A review of nanobody mutations against programmed cell death protein 5

The target was programmed cell death protein 5: MADEELEALRKQRMAELQAKHGDPSSDIAQQEAKQRESEMRNNILAQLLDQAARARLSNLALVKPEKAKAVENYLIQMGRFGQLGGKVTEQGLIEILEKVSQQTDKKTTVKFNRRKVLDSDEED

The starting nanobody, numbered sequentially rather than by an antibody scheme, was: QVQLQESGGGLVQAGGSLRLSCAASGNIDSNYGMGWYRQAPGKEREFVAGIFQELTIYADSVKGRFTISRDNAKNTVYLQMNSLKPEDTAVYYCAAHYLLGDSDYWGQGTQVTVSS

This is the structural model for those sequences.
């Protein structure tokens, strides 16, 4: 199916749903917009990640969906900034996951570090 | 439409500091990543630093010396440049990149010159 035809069909369907409800915030319009965003997101990530990295990210999304989304946003922006040298391998994804966790957990990590350090000493 | 205006460039001696500002106008929201790029004479434009929400990314050549930050109330992005070197001499451009899309906006650039 041609890219322009598919996009035109999606725009037409969105306009019809908005007219039917008189409000673009309707449940159906929101579901269509989320689906289109998800398709664009997945297409971009498929170009940025090798198969092993994609599989690891999919598994992370099942367990920690908000962390997975933060990693996805970071990857997409790294690509926008031209900071990916090629497709990200599974090892590269692990390194990116560490960076995103450090940046997103700084305040929470400080609050929990006293307790985590004690627990880590006992478990290790 | 989004317009970006850089300011804060100038002449500074090696080892010195400058702070660049990028004021954004128009419909910018949290789905835009904001970045700084630079272009020295005879070279291609290169990435310097970027910020998306709270996540920051730096080129290796500037890590530890440059800091990107954002003031959402002023719709402005900053680049604090410390320990400047002559090789940092370039025109610095601000850019806005939509996360999932086709909307890229660029400023006109501000000159930074670092003398020996």
């Amino acid at each position: 199916m041609a890219d322009e035809e598919l996009e035109a069909l999606r725009k037409q369907r969105m306009a019809e749903l908005q007219a039917k409800h008189g409000d673009p915030s309707s449940d159906i319009a929101q579901q269509e917009a989320k689906q289109r965003e998800s398709e664009m997101r997945n297409n971009i990530l498929a170009q940025l990640l090798d198969q092993a990295a994609r599989a690891r990210l999919s598994n992370l999304a099942l367990v920690k969906p908000e962390k997975a989304k933060a990693v996805e946003n970071y990857l997409i922006q790294m690509g926008r900034f031209g900071q990916l040298g090629g497709k990200v391998t599974e090892q590269g994804l692990i390194e990116i996951l560490e960076k995103v966790s450090q940046q997103t957990d700084k305040k929470t990590t400080v609050k929990f570090n006293r307790r985590k350090v004690l627990d880590s000493d006992e478990e290790d | 439409q989004v317009q970006l205006q850089e300011s804060g460039g100038g002449l500074v001696q090696a080892g010195g500091s400058l702070r660049l500002s990028c004021a954004a106008s128009g419909n910018i929201d949290s789905n835009y990543g904001m970045g700084w790029y630079r272009q020295a004479p005879g070279k291609e434009r290169e990435f310097v630093a970027g910020i998306f929400q709270e996540l920051t990314i730096y080129a290796d050549s500037v890590k530890g010396r440059f800091t990107i930050s954002r003031d959402n109330a002023k719709n402005t992005v900053y680049l604090q440049m410390n320990s400047l070197k002559p090789e940092d001499t370039a025109v610095y451009y601000c850019a806005a990149h939509y996360l999932l899309g086709d909307s890229d906006y660029w400023g006109q650039g501000t000159q930074v010159t670092v003398s020996s």

All structures and changes in binding described here were predicted by computer, and none was measured in the lab.

Round 1 combined L55A in CDR2 with G101N in CDR3. The binder's L55 lay against target Y74 and Q103, while G101 only grazed target R80. The modelled interaction became much weaker. A55 kept target Y74 but lost Q103, and the binder's H97 came off R80. New backbone hydrogen bonds to target Q77 and R80, and a salt bridge from binder D102 to R80, did not compensate. The loss of leucine's hydrophobic bulk was a plausible cause, though either mutation could have been responsible.

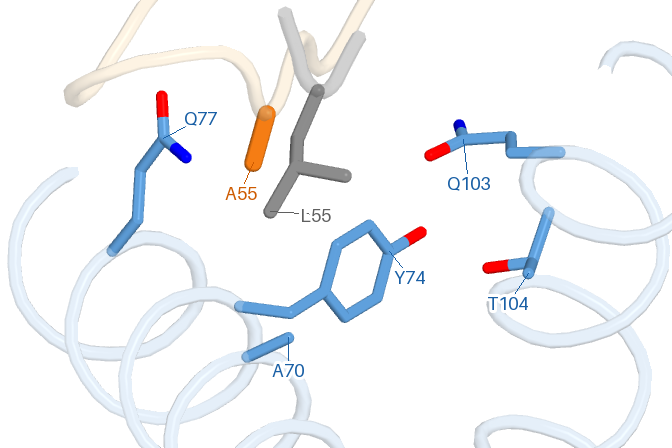
L55A near target Y74, Q77 and Q103, with the old side chain in gray, the new one in orange and target residues in blue. Here and below, any dashes link polar atoms that lie close in one sampled model; a bond that most other predictions lack is treated as absent in the text.

Round 2 made L100K in CDR3, where the leucine rested on target E37 and R41. This greatly weakened the modelled interaction. The binder shifted its pose, and the lysine made only glancing contact with target E37 and M40. A positive charge may have been unwelcome beside R41, even with the acidic E37 nearby.

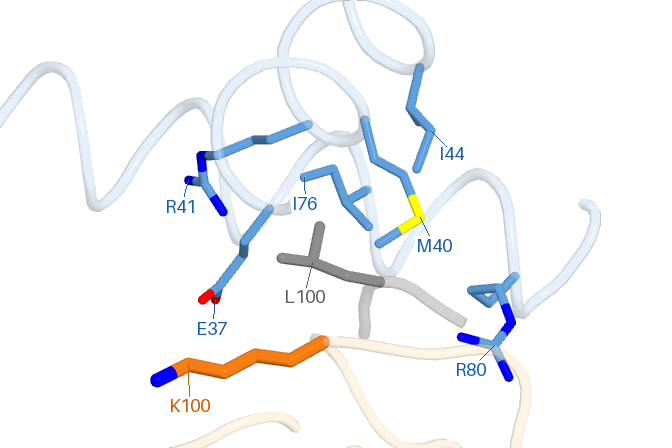
L100K beside target E37, M40 and R41.

Round 3 tried L55V, shortening the leucine that touched target Y74 and Q103. The modelled interaction got weaker. Valine met target A70, N73 and Y74 and formed a backbone hydrogen bond to Q77, but it no longer reached Q103. The smaller side chain probably filled this space less well, despite finding new neighbours.

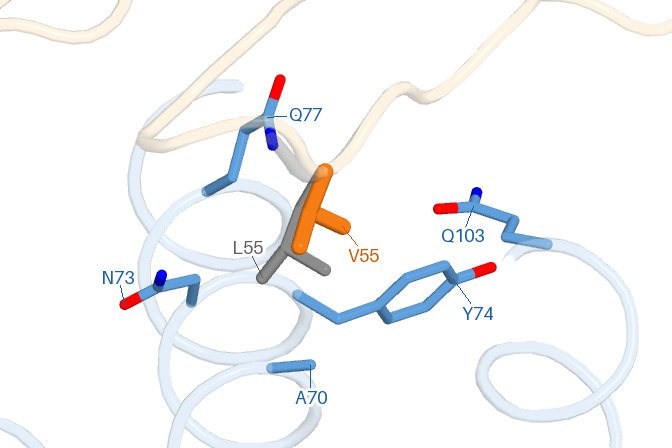
L55V among target A70, N73, Y74 and Q103, with the old binder laid onto the new pose.

Round 4 introduced G33I in CDR1, at a glycine that scarcely reached target Q77 and F81. The modelled interaction grew stronger, and this design replaced the starting sequence as the parent for further mutations. Isoleucine packed against target Q77, R80 and F81. Elsewhere, binder Y37 met F81, L55 gained a backbone hydrogen bond to Q77, and L100 reached target M40. The new side chain likely filled a gap, covering the aromatic ring and the nonpolar stems of the glutamine and arginine.

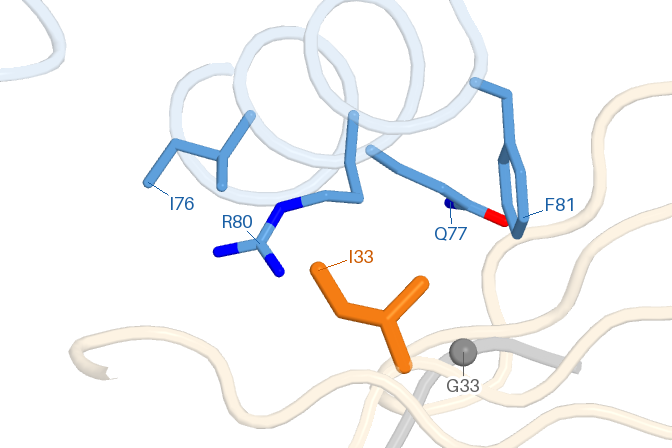
G33I facing target Q77, R80 and F81.

In round 5, L100F put an aromatic ring in place of the leucine that now touched target E37, M40 and R41. The modelled interaction was essentially unchanged, and the parent stayed. Phenylalanine met the same residues, while binder T56 gained a hydrogen bond to target Q103 and I33 lost target Q77. Extra hydrophobic bulk at position 100 appeared to offer no net benefit.

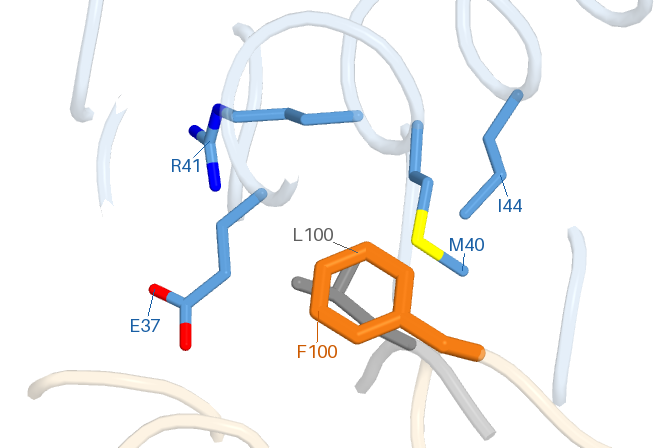
L100F next to target E37, M40, R41 and I44.

Round 6 paired I33G with E54V. The binder's I33 covered target Q77, R80 and F81, and E54 in CDR2 formed a salt bridge with target K107. The result was a weaker modelled interaction. Glycine only brushed Q77, binder Y37 left F81, and binder I51 lost a backbone hydrogen bond to Q77. Valine touched K107 but could not pair with its charge. Reopening the gap at position 33 seemed explanation enough, though E54V was not tested alone.

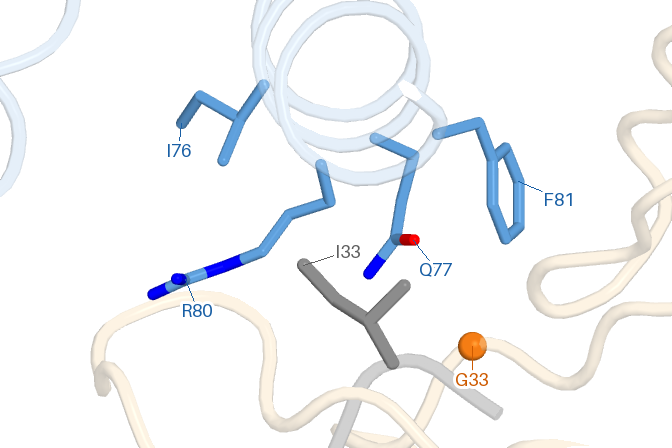
I33G opposite target Q77, R80 and F81.

Round 7 used E54G to remove the side chain that paired with target K107. The modelled interaction held about steady, and the mutation was not kept. Glycine was left with just a faint contact to target Q103. The salt bridge apparently contributed little, as is common for charge pairs that compete with water.

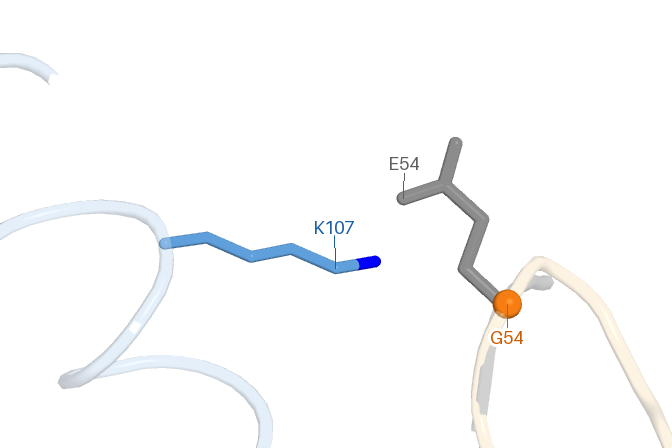
E54G shown with target K107.

Round 8 made two CDR2 mutations, E54Y and I57W. The glutamate had paired with target K107, and the isoleucine sat among target Y74, Q77, M78 and F81. The modelled interaction weakened sharply. The binder could not be placed reliably, so its new contacts were unknown. Since position 54 had tolerated losing its side chain, the likelier problem was a tryptophan too large for the isoleucine's hydrophobic niche.

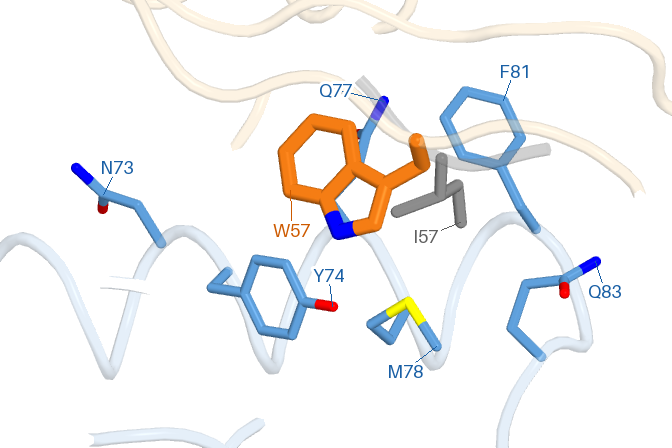
I57W amid target Y74, Q77, M78 and F81.

Round 9 brought together G50S and L55F. The binder's G50 lay just within reach of target Q77 and F81, while L55 touched target A70, Y74 and Q103 and had a backbone hydrogen bond to Q77. A much weaker modelled interaction followed. Serine hydrogen-bonded to Q77 and touched F81, and phenylalanine extended to target V100 and T104. However, binder I51 lost its bond to Q77 and I57 came away from F81. One or both larger side chains may have pushed CDR2 out of a better fit.

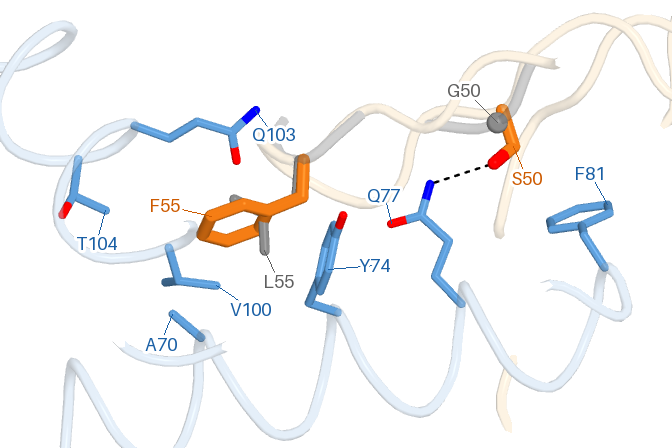
L55F and G50S with target A70, Y74, Q77, F81 and Q103.

Round 10 combined I33G, at the residue lying on target Q77, R80 and F81, with S103E, at a CDR3 serine that had no lasting target contact. The modelled interaction came out weaker. The glutamate only skimmed target R80 and the glycine only skimmed Q77. The surrounding losses matched those of round 6, including binder Y37 leaving F81, which pointed to the shared I33G as the probable cause.

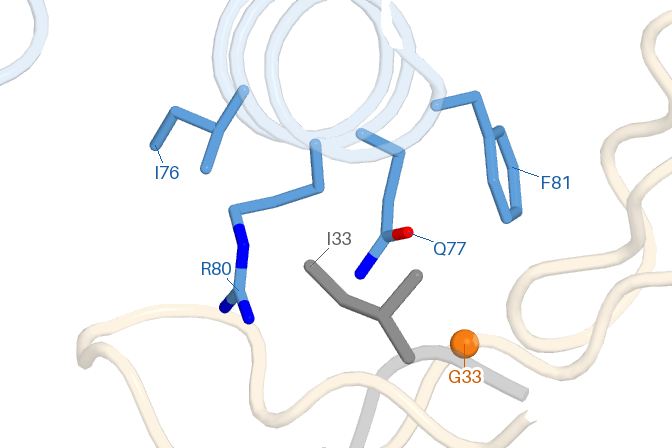
I33G alongside target I76, Q77, R80 and F81.

Round 11 tested G35T in CDR1 together with I57F. The glycine lightly touched target F81, and the isoleucine nestled against target Y74, Q77, M78 and F81. The modelled interaction was far weaker than the parent's, and no dependable pose emerged. Both mutations added bulk near F81, so crowding was a reasonable guess, but their effects could not be separated.

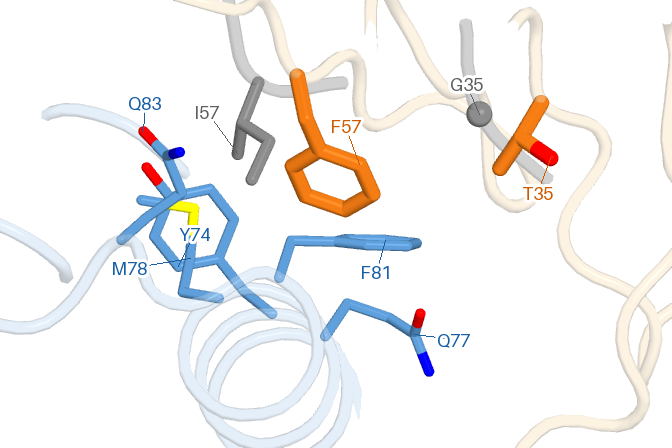
I57F and G35T near target Y74, M78 and F81.

Round 12 made N31D and D102I. The binder's N31 grazed target E37, and D102 had no consistent partner. There was little change in the modelled interaction, and the parent was retained. Neither new residue held a target contact, which suggested that both lay at the margin of the site. Binder F52 gained a backbone hydrogen bond to target Q77, while I57 lost target F81 and L100 lost target M40.

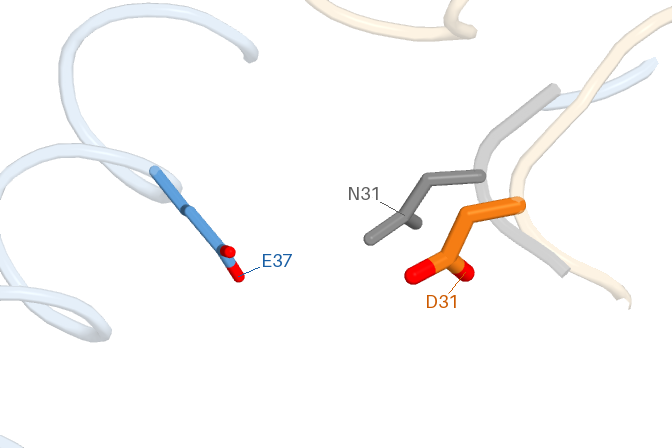
N31D shown with target E37.

Round 13 tried L100N, placing a small polar amide where leucine touched target E37, M40 and R41. This strengthened the modelled interaction, and the new parent carried both G33I and L100N. Asparagine kept only M40. Binder N31 settled on target E37, F52 reached target I76, and L55 exchanged target Y74 for V100. A neutral polar residue may have suited this charged patch better than leucine, phenylalanine or the positive lysine, though the contacts alone did not explain the gain.

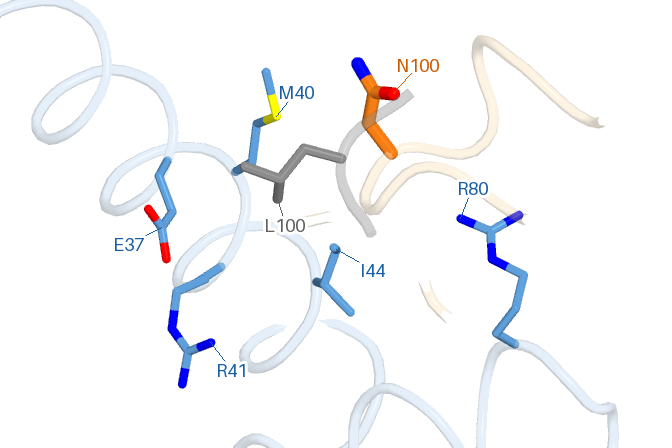
L100N beside target E37, M40 and R41.

Round 14 paired F52G with L99Y. The binder's F52 lay across target N73, I76 and Q77, while L99 touched target M40, I44 and I76 and made a backbone hydrogen bond to R80. The modelled interaction stayed about level, and neither mutation was carried forward. Tyrosine kept the leucine's hydrophobic partners without the hydrogen bond, and glycine hardly reached Q77. Either the ring at position 52 was dispensable or the larger residue at 99 offset its loss.

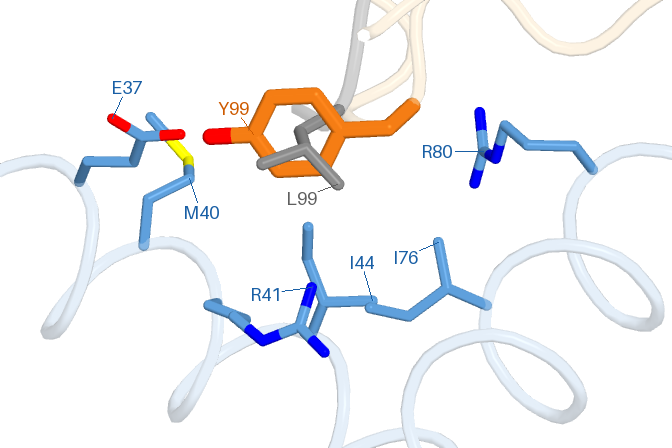
L99Y facing target M40, I44, I76 and R80.

Round 15 introduced I57H and L99V. The isoleucine contacted target Y74, Q77, M78 and F81, and the leucine met target M40, I44 and I76, with a backbone bond to R80. The modelled interaction got much weaker, leaving no trustworthy pose to inspect. A polar ring probably suited the niche at position 57 poorly, and valine may also have been too short for the patch at 99.

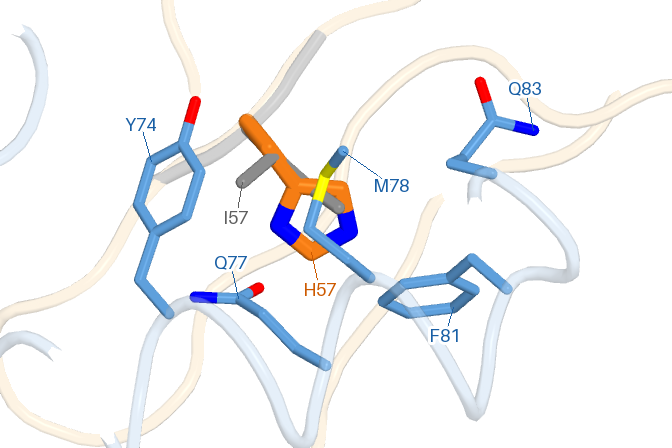
I57H among target Y74, Q77, M78 and F81, with the variant laid onto the earlier design's pose.

Round 16 made the single mutation G35D, at the glycine that just brushed target F81. The modelled interaction weakened severely, and the binder's placement became uncertain. Position 35 seemed to leave little room for a side chain, and burying a carboxylate against an aromatic ring would have added the cost of stripping away its water.

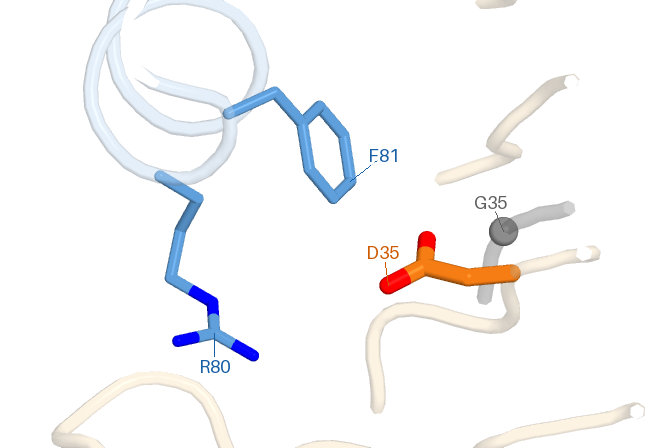
G35D next to target R80 and F81.

In round 17, F52Y added a hydroxyl to the ring resting on target N73, I76 and Q77. The modelled interaction was neither clearly stronger nor weaker, so the parent stood. Tyrosine preserved those contacts and hydrogen-bonded to target R41. That bond may have been worth little more than the bonds to water it replaced.

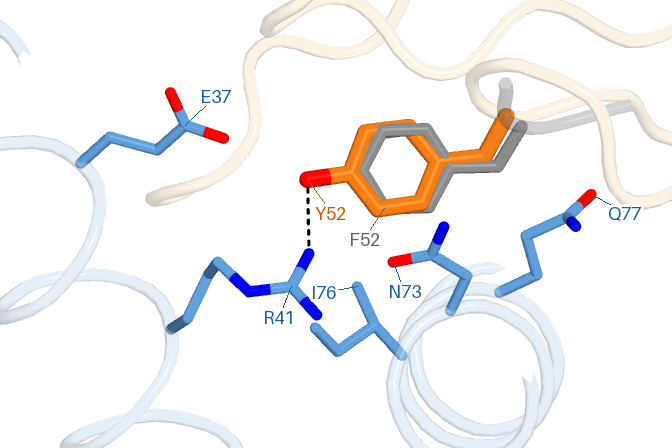
F52Y with target R41, N73, I76 and Q77.

Round 18 combined I51F and L55I in CDR2. Both old residues made backbone hydrogen bonds to target Q77, and L55 also touched target A70, N73, V100 and Q103. The modelled interaction got stronger, and both mutations passed into the parent. The bonds to Q77 survived, I55 rested on target A70, N73 and Y74, and binder Q53 gained hydrogen bonds to target R41 and N73. Valine had made the same contacts as I55 in round 3 and fared poorly, so those alone were no explanation. Isoleucine's extra carbon, or a reseating of the loop by F51, may have helped, but neither mutation was isolated.

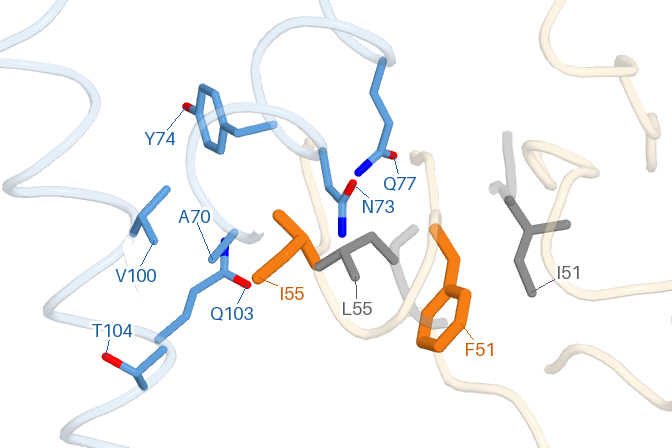
L55I and I51F near target A70, N73, Y74 and Q77.

Round 19 tested G35M with Y98F. The glycine made slight contact with target F81, and the CDR3 tyrosine leaned on target M40. The modelled interaction became far weaker, with no reliable pose. Y98F removed only a hydroxyl, so methionine crowding F81 was the likelier cause, in keeping with the designs that carried threonine or aspartate at position 35.

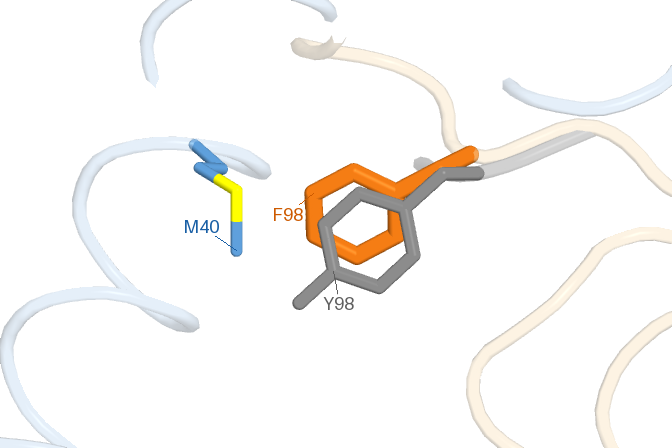
Y98F beside target M40, with the variant laid onto the earlier design's pose.

The best design came from round 18 and carried G33I, I51F, L55I and L100N. Its modelled interaction was much stronger than that of the starting nanobody, and its interface was predicted with confidence.

Its sequence was: QVQLQESGGGLVQAGGSLRLSCAASGNIDSNYIMGWYRQAPGKEREFVAGFFQEITIYADSVKGRFTISRDNAKNTVYLQMNSLKPEDTAVYYCAAHYLNGDSDYWGQGTQVTVSS

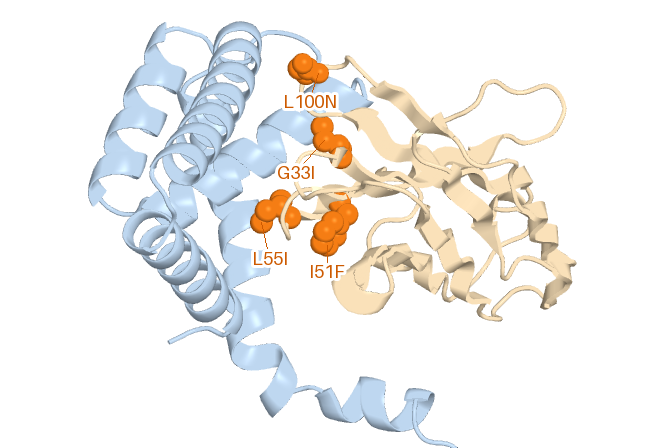
The whole final complex, with the target in pale blue, the binder in pale orange and the side chains that differ from the start as orange spheres.

Overall, the predictions favored a binder that surrounded target F81 with close-fitting, largely hydrophobic side chains. In the best design these were I33, Y37, F47, I57 and H97, while binder positions 51 and 55 made backbone hydrogen bonds to target Q77. The clearest preferences were for isoleucine over glycine at position 33 and for glycine at 35. Isoleucine also seemed best left at 57, although its replacements were only tested alongside other mutations.

Around that core, the predictions favored leucine or isoleucine at binder position 55, near target A70, N73 and Y74, with the best result when isoleucine accompanied F51. Leucine or tyrosine at binder position 99 covered target M40, I44 and I76, and neutral, polar asparagine did best at 100. Binder positions 52 and 54 were more forgiving, and neither adding a hydrogen bond at the first nor removing a salt bridge at the second mattered much. The predictions argued against adding a side chain at 35, placing a ring at 57 or putting lysine at 100. They also disfavored shortening the residue at 55 and combining phenylalanine there with serine at 50.